# Editing an antibody Fv against a DUF2325 domain-containing protein

The site on this DUF2325 domain-containing protein from Porcincola intestinalis poses a mixed chemical problem. Its helices present nonpolar side chains among serines and threonines, while a neighboring strand exposes backbone groups and an arginine. A binder has to cover the nonpolar surface without stranding the polar groups. All structures and binding effects described here are model predictions, not experimental findings.

Target sequence: MSIVIIGGNECMERDYLNLCKEHGCNAKVFCKYKSCMKDRIGNPDLMILFTHTVSHKMIKVALDSAGTGTQIVRTHTSSKTSLRSILRTYAQT

Starting Fv: VH: EVQLVESGAEVKKPGSSVKVSCKASGGNFRKYNYTWVRQAPGQGLEWVGGFEPLFGETNYAQKFQGRVTITADESTSTAYMELTSLTSEDTAVYYCARSRPSLYDAYQPWGQGTLVTVSS VL: DIQLTQSPSSLSASVGDRVTITCQASQDIFIFLNWYQQKPGKAPNLLIYDASKLQTGVPSRFRGSGSGTDFTFTISSLQPEDIATYYCQQGASTTPTFGQGTRLEIK

Modelled complex:
Amino acid sequence: MSIVIIGGNECMERDYLNLCKEHGCNAKVFCKYKSCMKDRIGNPDLMILFTHTVSHKMIKVALDSAGTGTQIVRTHTSSKTSLRSILRTYAQT
Amino acid sequence: EVQLVESGAEVKKPGSSVKVSCKASGGNFRKYNYTWVRQAPGQGLEWVGGFEPLFGETNYAQKFQGRVTITADESTSTAYMELTSLTSEDTAVYYCARSRPSLYDAYQPWGQGTLVTVSS
Amino acid sequence: DIQLTQSPSSLSASVGDRVTITCQASQDIFIFLNWYQQKPGKAPNLLIYDASKLQTGVPSRFRGSGSGTDFTFTISSLQPEDIATYYCQQGASTTPTFGQGTRLEIK
């Protein structure tokens, strides 16, 4: 399962990647906006949007880039516990 | 096809409490957020509170803090809202509504509404 | 709490008219504003989410715009079935709120 994470705390980026790996998922994490972000998002199976930690520009790029086959989870919390709950619910086969 | 079915209308006395149920048909109960919105006769919509099964978190409008409790039973896909210390000002239709994870706090579908009448 | 103020509180218009309703937020809510239609005796029905995106199955005469604090809802050509009360609602905070509503009548 491919995952894109938009937002969260930059100091937690490795924690996000490790949690996704523990669930057998390949993740990309964009904690801050980058001009190449639109091209790097791709077409993931799951997009997680931590809305309270992202700029307006990142939100728009993420929502505009999501394909019809991409599941989107928007949440205001960005803790490891929140991400773990999302992965347990969405990353199962 | 997803539907939200609420419990039937209730008539209550001041000082009592009411518990409204909202049963969700189909889909994964944990993936959606559930909310309660009320509407007094001839009045607008008022957000009461919500529950996020995924995180086990509840949020209540300040006006109802201390009087409202929202719970859920995942095994029956049912959310509940209990309101205590009722007064005549609590007479309203109580709607449950659902938000998709992709929309977060945009509500569709809605239950049919539960009329709660508080009269002395 | 974030207060939403709708204008006007009520209006009357003819079939075919362009109808405009505004919603002003007490603080910046970015694009997290939704619009609902409620017909008498019925539950609200979502029309527009994220300020401008049309919910599936909603006719294209309904349009939303805005960001920040000032939002606009427009019906490009009013139809008889559009008699309803319209509400804006913010989903930016953990305690969503609704505008007071706009009652739309047809002359």

Numbering is sequential along each chain. Binder residues are labelled heavy or light, and unlabelled residues belong to the target.

Initially, heavy K31, L54 and F55 covered the helix spanning S82 to Y90. CDR-H3 made backbone hydrogen bonds with strand residues I72 and R74, and light D50 formed a salt bridge with R74. Light F30 and F32 met I59 on another helix. Each mutant was compared with the baseline, the best design so far, and its edits were kept only if it ranked better.

## Heavy L54D/E57D

This mutant ranked worse and had no reliable pose. Heavy L54 had packed against S85, I86 and T89, whereas heavy E57 lacked a steady contact. Placing a carboxylate against I86 was the likelier cost, although the edits were not separated.

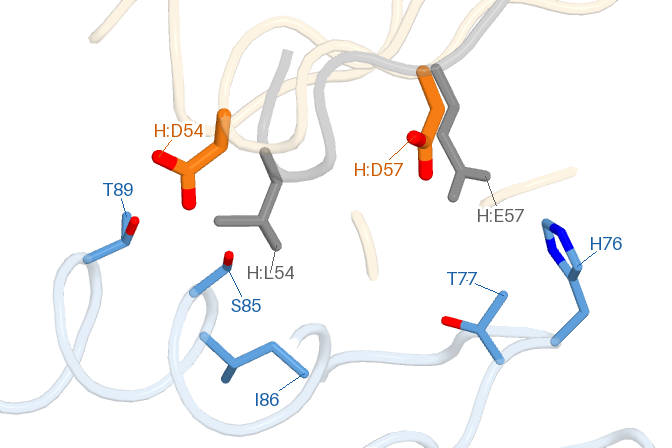
Heavy L54D/E57D laid onto the earlier pose near H76, T77, S85, I86 and T89, with old side chains gray, new ones orange and target residues blue. Each close-up shows one of several predicted models, with close polar atoms joined by dashes; only those that persist from model to model count as bonds in the text.

## Heavy F55P

Heavy F55P underperformed in silico, leaving the pose uncertain. The phenyl ring had covered T75, S82, S85 and I86. Proline probably lost that reach and may also have distorted CDR-H2.

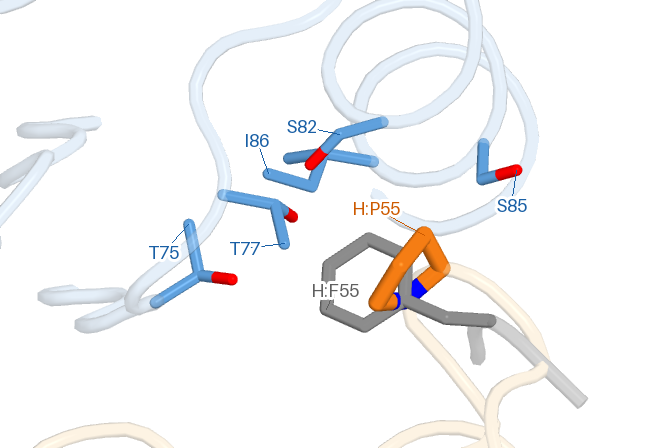
Heavy F55P beside T75, S82, S85 and I86.

## Heavy K31M

Methionine at heavy 31 was computed to be unfavorable, with no dependable pose. Lysine had lain against T89 and Y90. Since the two side chains are similar in length, the polar tip may have mattered.

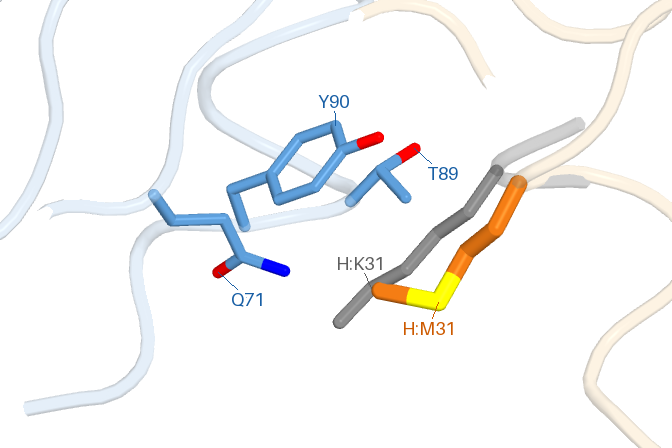
Heavy K31M near Q71, T89 and Y90.

## Heavy Y104G/light A92G

The modelled interface improved, and this mutant became the baseline. Heavy Y104 had packed against R74, T75 and H76 and hydrogen-bonded to H76, while glycine only grazed R74. Light 92 exchanged a marginal contact with H52 for one with H76. These contacts did not explain the gain.

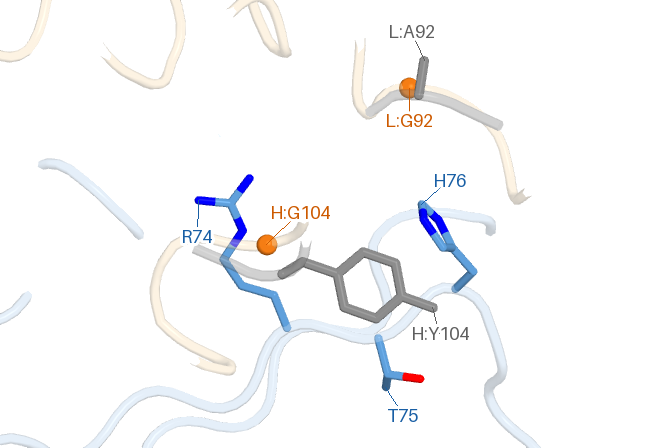
Heavy Y104G/light A92G with R74, T75 and H76.

## Heavy F55Y/G104L

The pair ranked worse and could not be placed confidently. One edit added a hydroxyl to the ring covering T75, S82, S85 and I86, and the other added bulk beside R74. Neither could be blamed individually.

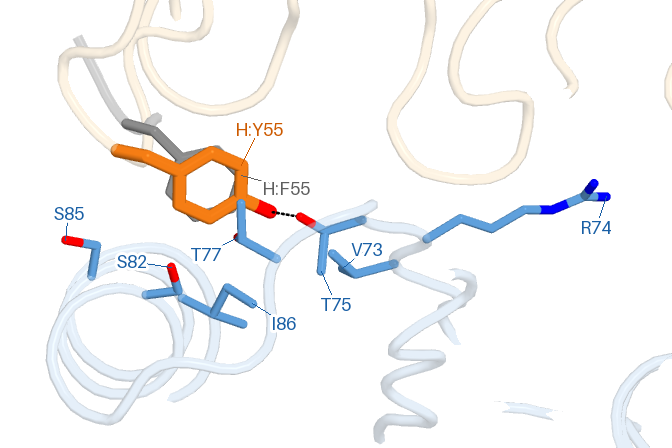
Heavy F55Y among T75, T77, S82, S85 and I86.

## Light F32L

With light F32L, the modelled interface deteriorated and no clear pose emerged. Phenylalanine had contacted both I59 and R74. Leucine kept the nonpolar character but lacked a flat ring, which may have been needed to span the two.

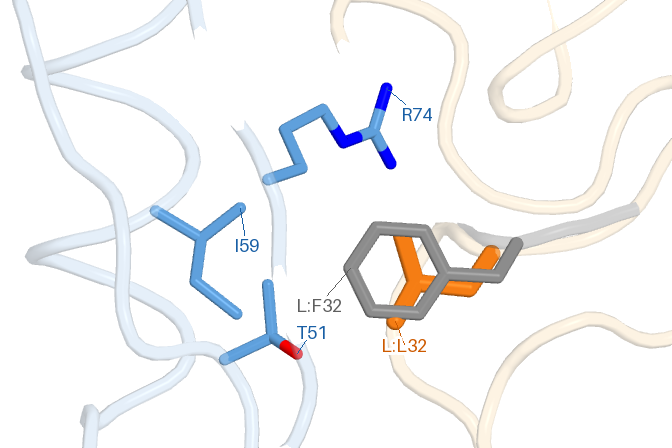
Light F32L near T51, I59 and R74.

## Heavy F55N/light T94P

This mutant ranked level with the baseline and was not retained. Heavy N55 kept only S82 of the ring's partners but hydrogen-bonded to T77, and light P94 packed on H76 as threonine had. Heavy R30 and E52 gained hydrogen bonds to S85 and T75, respectively, while heavy L54 traded S85 for Y90. Polar contacts may have offset the lost packing.

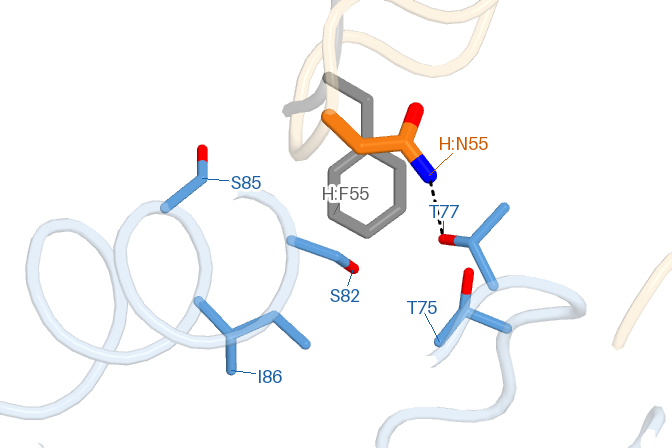
Heavy F55N beside T75, T77, S82, S85 and I86.

## Light F32D/S93T

These edits were computed to be strongly unfavorable, and the pose was unresolved. Light S93 had only brushed H76, so loss of the light F32 ring from I59 and R74 was the more plausible cause. A nearby arginine apparently did not make aspartate suitable.

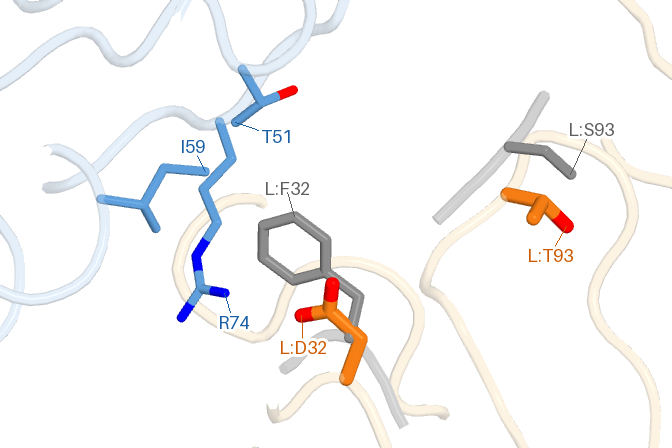
Light F32D/S93T with T51, I59 and R74.

## Heavy K31E/L54I

The double mutant underperformed in silico and lacked a trustworthy pose. It reversed the charge beside T89 and Y90 and moved a side-chain branch closer to the backbone opposite S85, I86 and T89. Either change could have disturbed the fit on this helix.

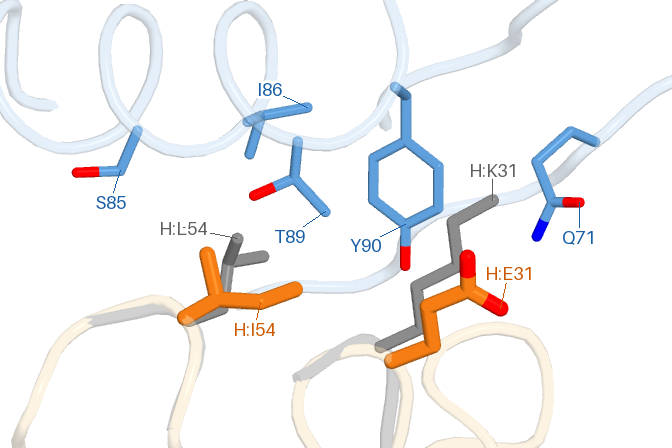
Heavy K31E/L54I near S85, I86, T89 and Y90.

## Heavy G104S/light F30L

This combination ranked worse, with no reliable placement. Serine added a hydroxyl where glycine had skimmed R74, and leucine replaced the ring against H56 and I59. Their separate effects remained unknown.

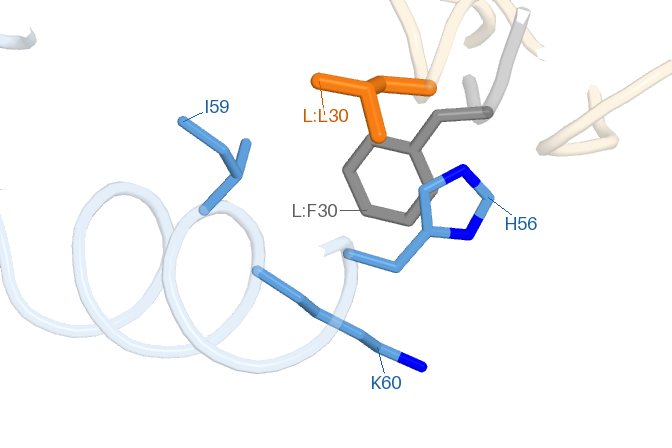
Light F30L beside H56, I59 and K60.

## Heavy G104L/light F30I

This mutant outperformed the baseline in silico and replaced it. Heavy L104 packed against R74, T75 and H76, a patch glycine had left almost uncovered. Light I30 contacted V54 and H56, and light I31 took up I59. Heavy D105 and light D28 gained hydrogen bonds to H76 and H56, respectively, although light F32 lost R74.

Heavy G104L had ranked worse alongside heavy F55Y, so its accompanying edit evidently mattered.

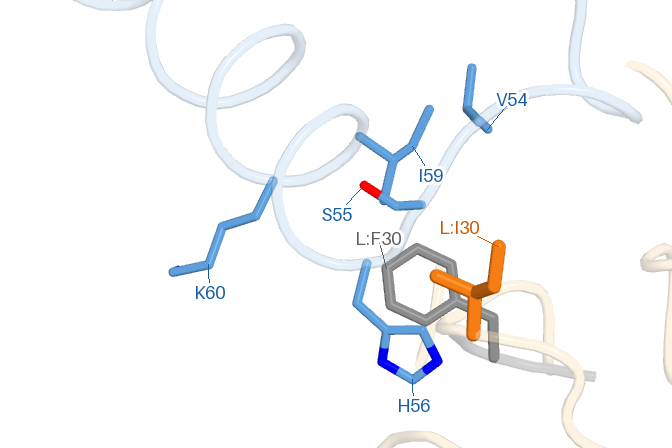
Light F30I near V54, H56 and I59.

## Heavy K31R/light T94P

The pair was computed to be favorable and was carried forward. Heavy R31 kept the packing on T89, lost that on Y90 and hydrogen-bonded to the T89 backbone, a role suited to its guanidinium group. Light P94 preserved the H76 contact. The new bond may explain the gain, but neither edit was tested alone.

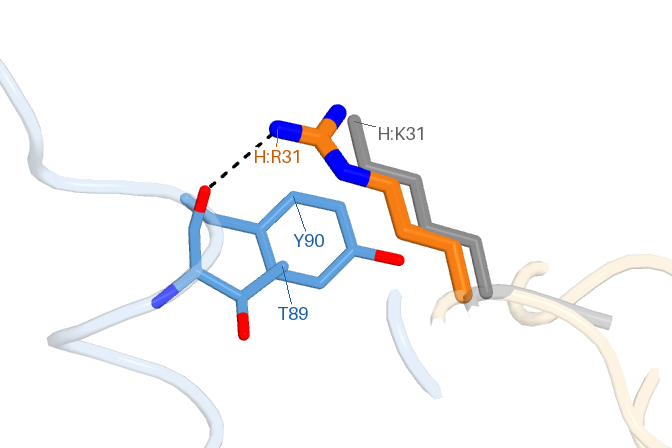
Heavy K31R beside T89 and Y90.

## Heavy P101L

The modelled interface deteriorated sharply, and no confident pose remained. Heavy P101 had packed on V73 and formed a backbone hydrogen bond with R74. In this baseline, the proline ring may have held CDR-H3 in shape for pairing with the strand.

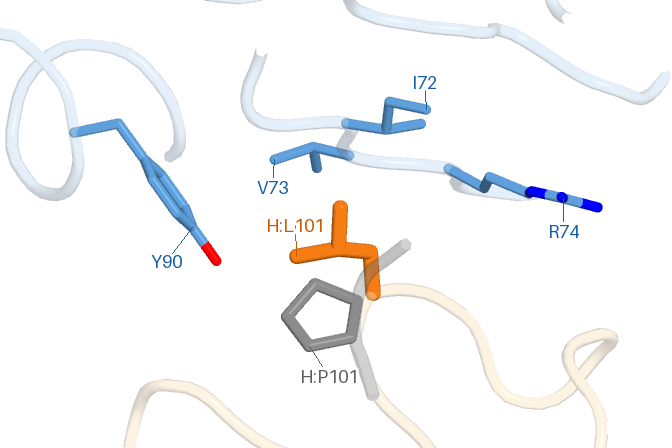
Heavy P101L laid onto the earlier pose near I72, V73, R74 and Y90.

## Heavy D105F

Heavy D105F ranked better and entered the baseline. Aspartate had hydrogen-bonded to H76, whereas phenylalanine made no steady contact. Light S93 also lost its backbone hydrogen bond to H76, while heavy R31 regained Y90. The contacts offered little explanation, and the benefit may have come through loop shape or charge.

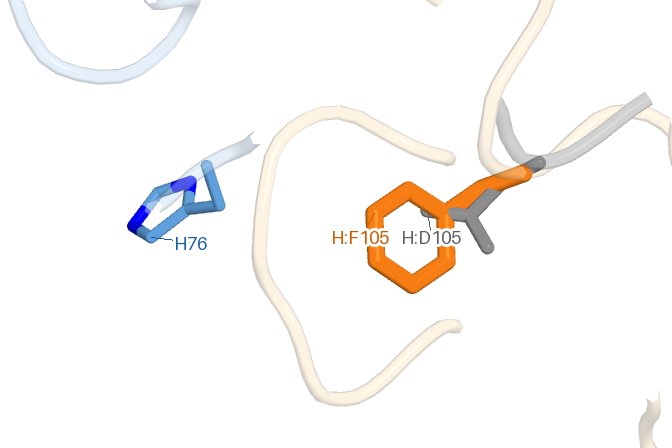
Heavy D105F near H76.

## Heavy E57Q

Heavy E57Q left the ranking essentially unchanged and was dropped. Both glutamate and glutamine only skirted T77, suggesting that charge mattered little at this peripheral position.

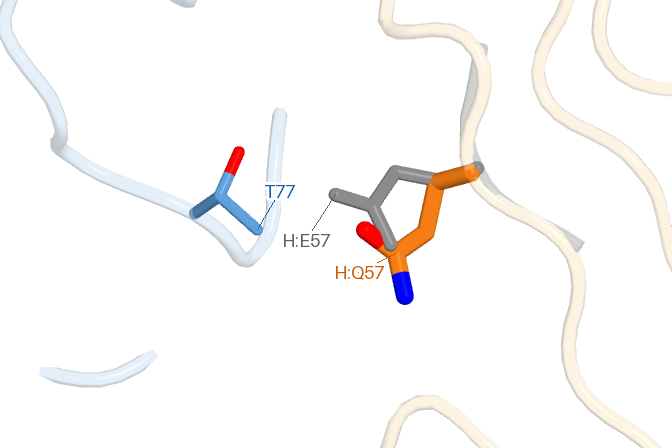
Heavy E57Q beside T77.

## Heavy L54T/light I30S

This mutant ranked far worse. Heavy T54 kept S85 but lost I86 and T89, and light S30 kept H56 but lost V54. Heavy R31 also ceased packing on T89, though heavy P101 regained V73. The smaller, polar side chains probably left too much nonpolar surface uncovered.

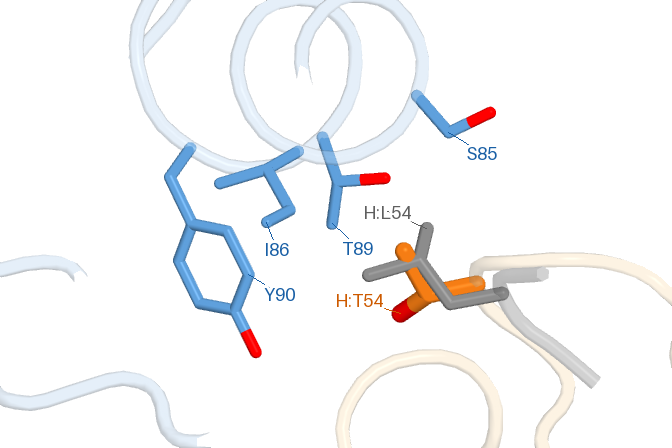
Heavy L54T near S85, I86, T89 and Y90.

## Heavy P101L

On the baseline containing heavy F105, heavy P101L outperformed in silico and was kept. Leucine packed on V73, which proline no longer did steadily, and preserved the backbone bond to R74. Heavy R31 gained a hydrogen bond to Q71 and heavy F105 reached H76, while packing of heavy R31 on T89 and heavy L104 on T75 was lost.

Only heavy D105F distinguished this mutant from the earlier heavy P101L mutant. That edit may have let the loop accommodate leucine.

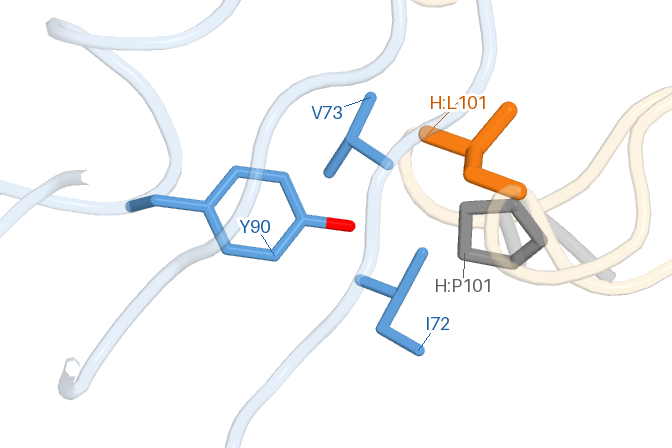
Heavy P101L with I72, V73 and Y90.

## Heavy R31H/light D28R

Together, these edits were computed to be highly unfavorable. Heavy R31 had hydrogen-bonded to Q71 and the T89 backbone and packed on Y90, whereas the shorter histidine only packed on T89. Light R28 lost the aspartate's hydrogen bond to H56 and found no steady partner. New contacts from light I31 to H56 and the light G91 backbone to H76 apparently did not compensate.

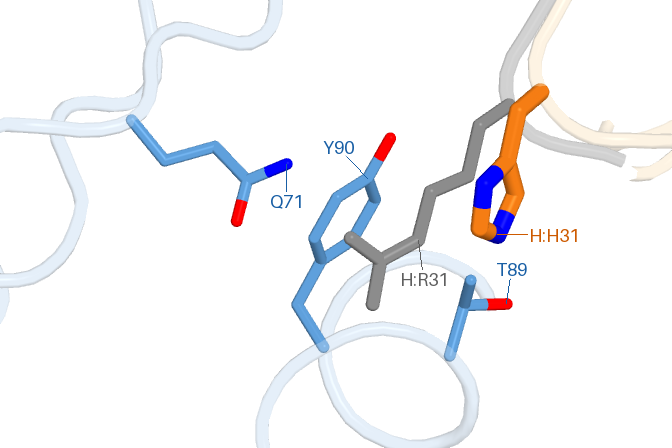
Heavy R31H near Q71, T89 and Y90.

## The final design and the preferences of the site

The best design carried heavy K31R/P101L/Y104L/D105F and light F30I/A92G/T94P. It ranked far better than the start, with a confidently predicted interface.

Final Fv: VH: EVQLVESGAEVKKPGSSVKVSCKASGGNFRRYNYTWVRQAPGQGLEWVGGFEPLFGETNYAQKFQGRVTITADESTSTAYMELTSLTSEDTAVYYCARSRLSLLFAYQPWGQGTLVTVSS VL: DIQLTQSPSSLSASVGDRVTITCQASQDIIIFLNWYQQKPGKAPNLLIYDASKLQTGVPSRFRGSGSGTDFTFTISSLQPEDIATYYCQQGGSPTPTFGQGTRLEIK

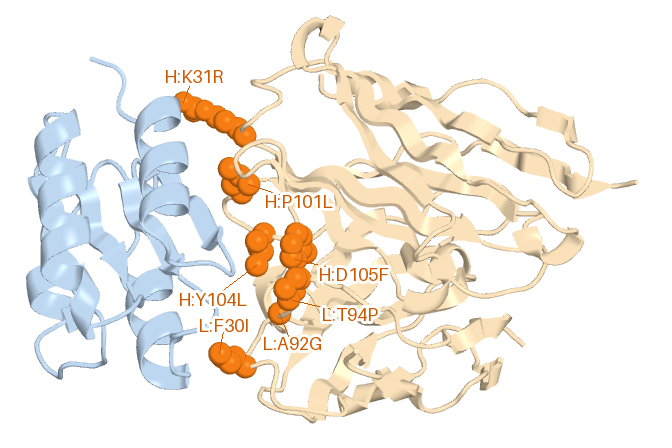
The final complex, with the target pale blue, the binder pale orange and side chains that differ from the start as orange spheres.

Along the helix from S82 to Y90, the predictions favored a long, basic hydrogen-bond donor at heavy 31, leucine at heavy 54 and phenylalanine at heavy 55. Asparagine at heavy 55 was tolerated in one paired mutant.

At the strand, the preferred model retained backbone bonds from heavy 101 and 102 and the salt bridge from light D50 to R74. Nonpolar side chains at heavy 101, 104 and 105 covered V73, R74 and H76, with light P94 also on H76. Around H56 and I59, the predictions favored aspartate at light 28, isoleucine at light 30 and 31, and an aromatic ring at light 32.

The results argued against small polar or acidic residues at heavy 54, proline at heavy 55, loss of the basic group at heavy 31 and removal of the light F32 ring, though several of these were tested only in pairs. CDR-H3 edits were best judged in context, since leucine at heavy 101 was favorable with heavy F105 and strongly unfavorable with heavy D105.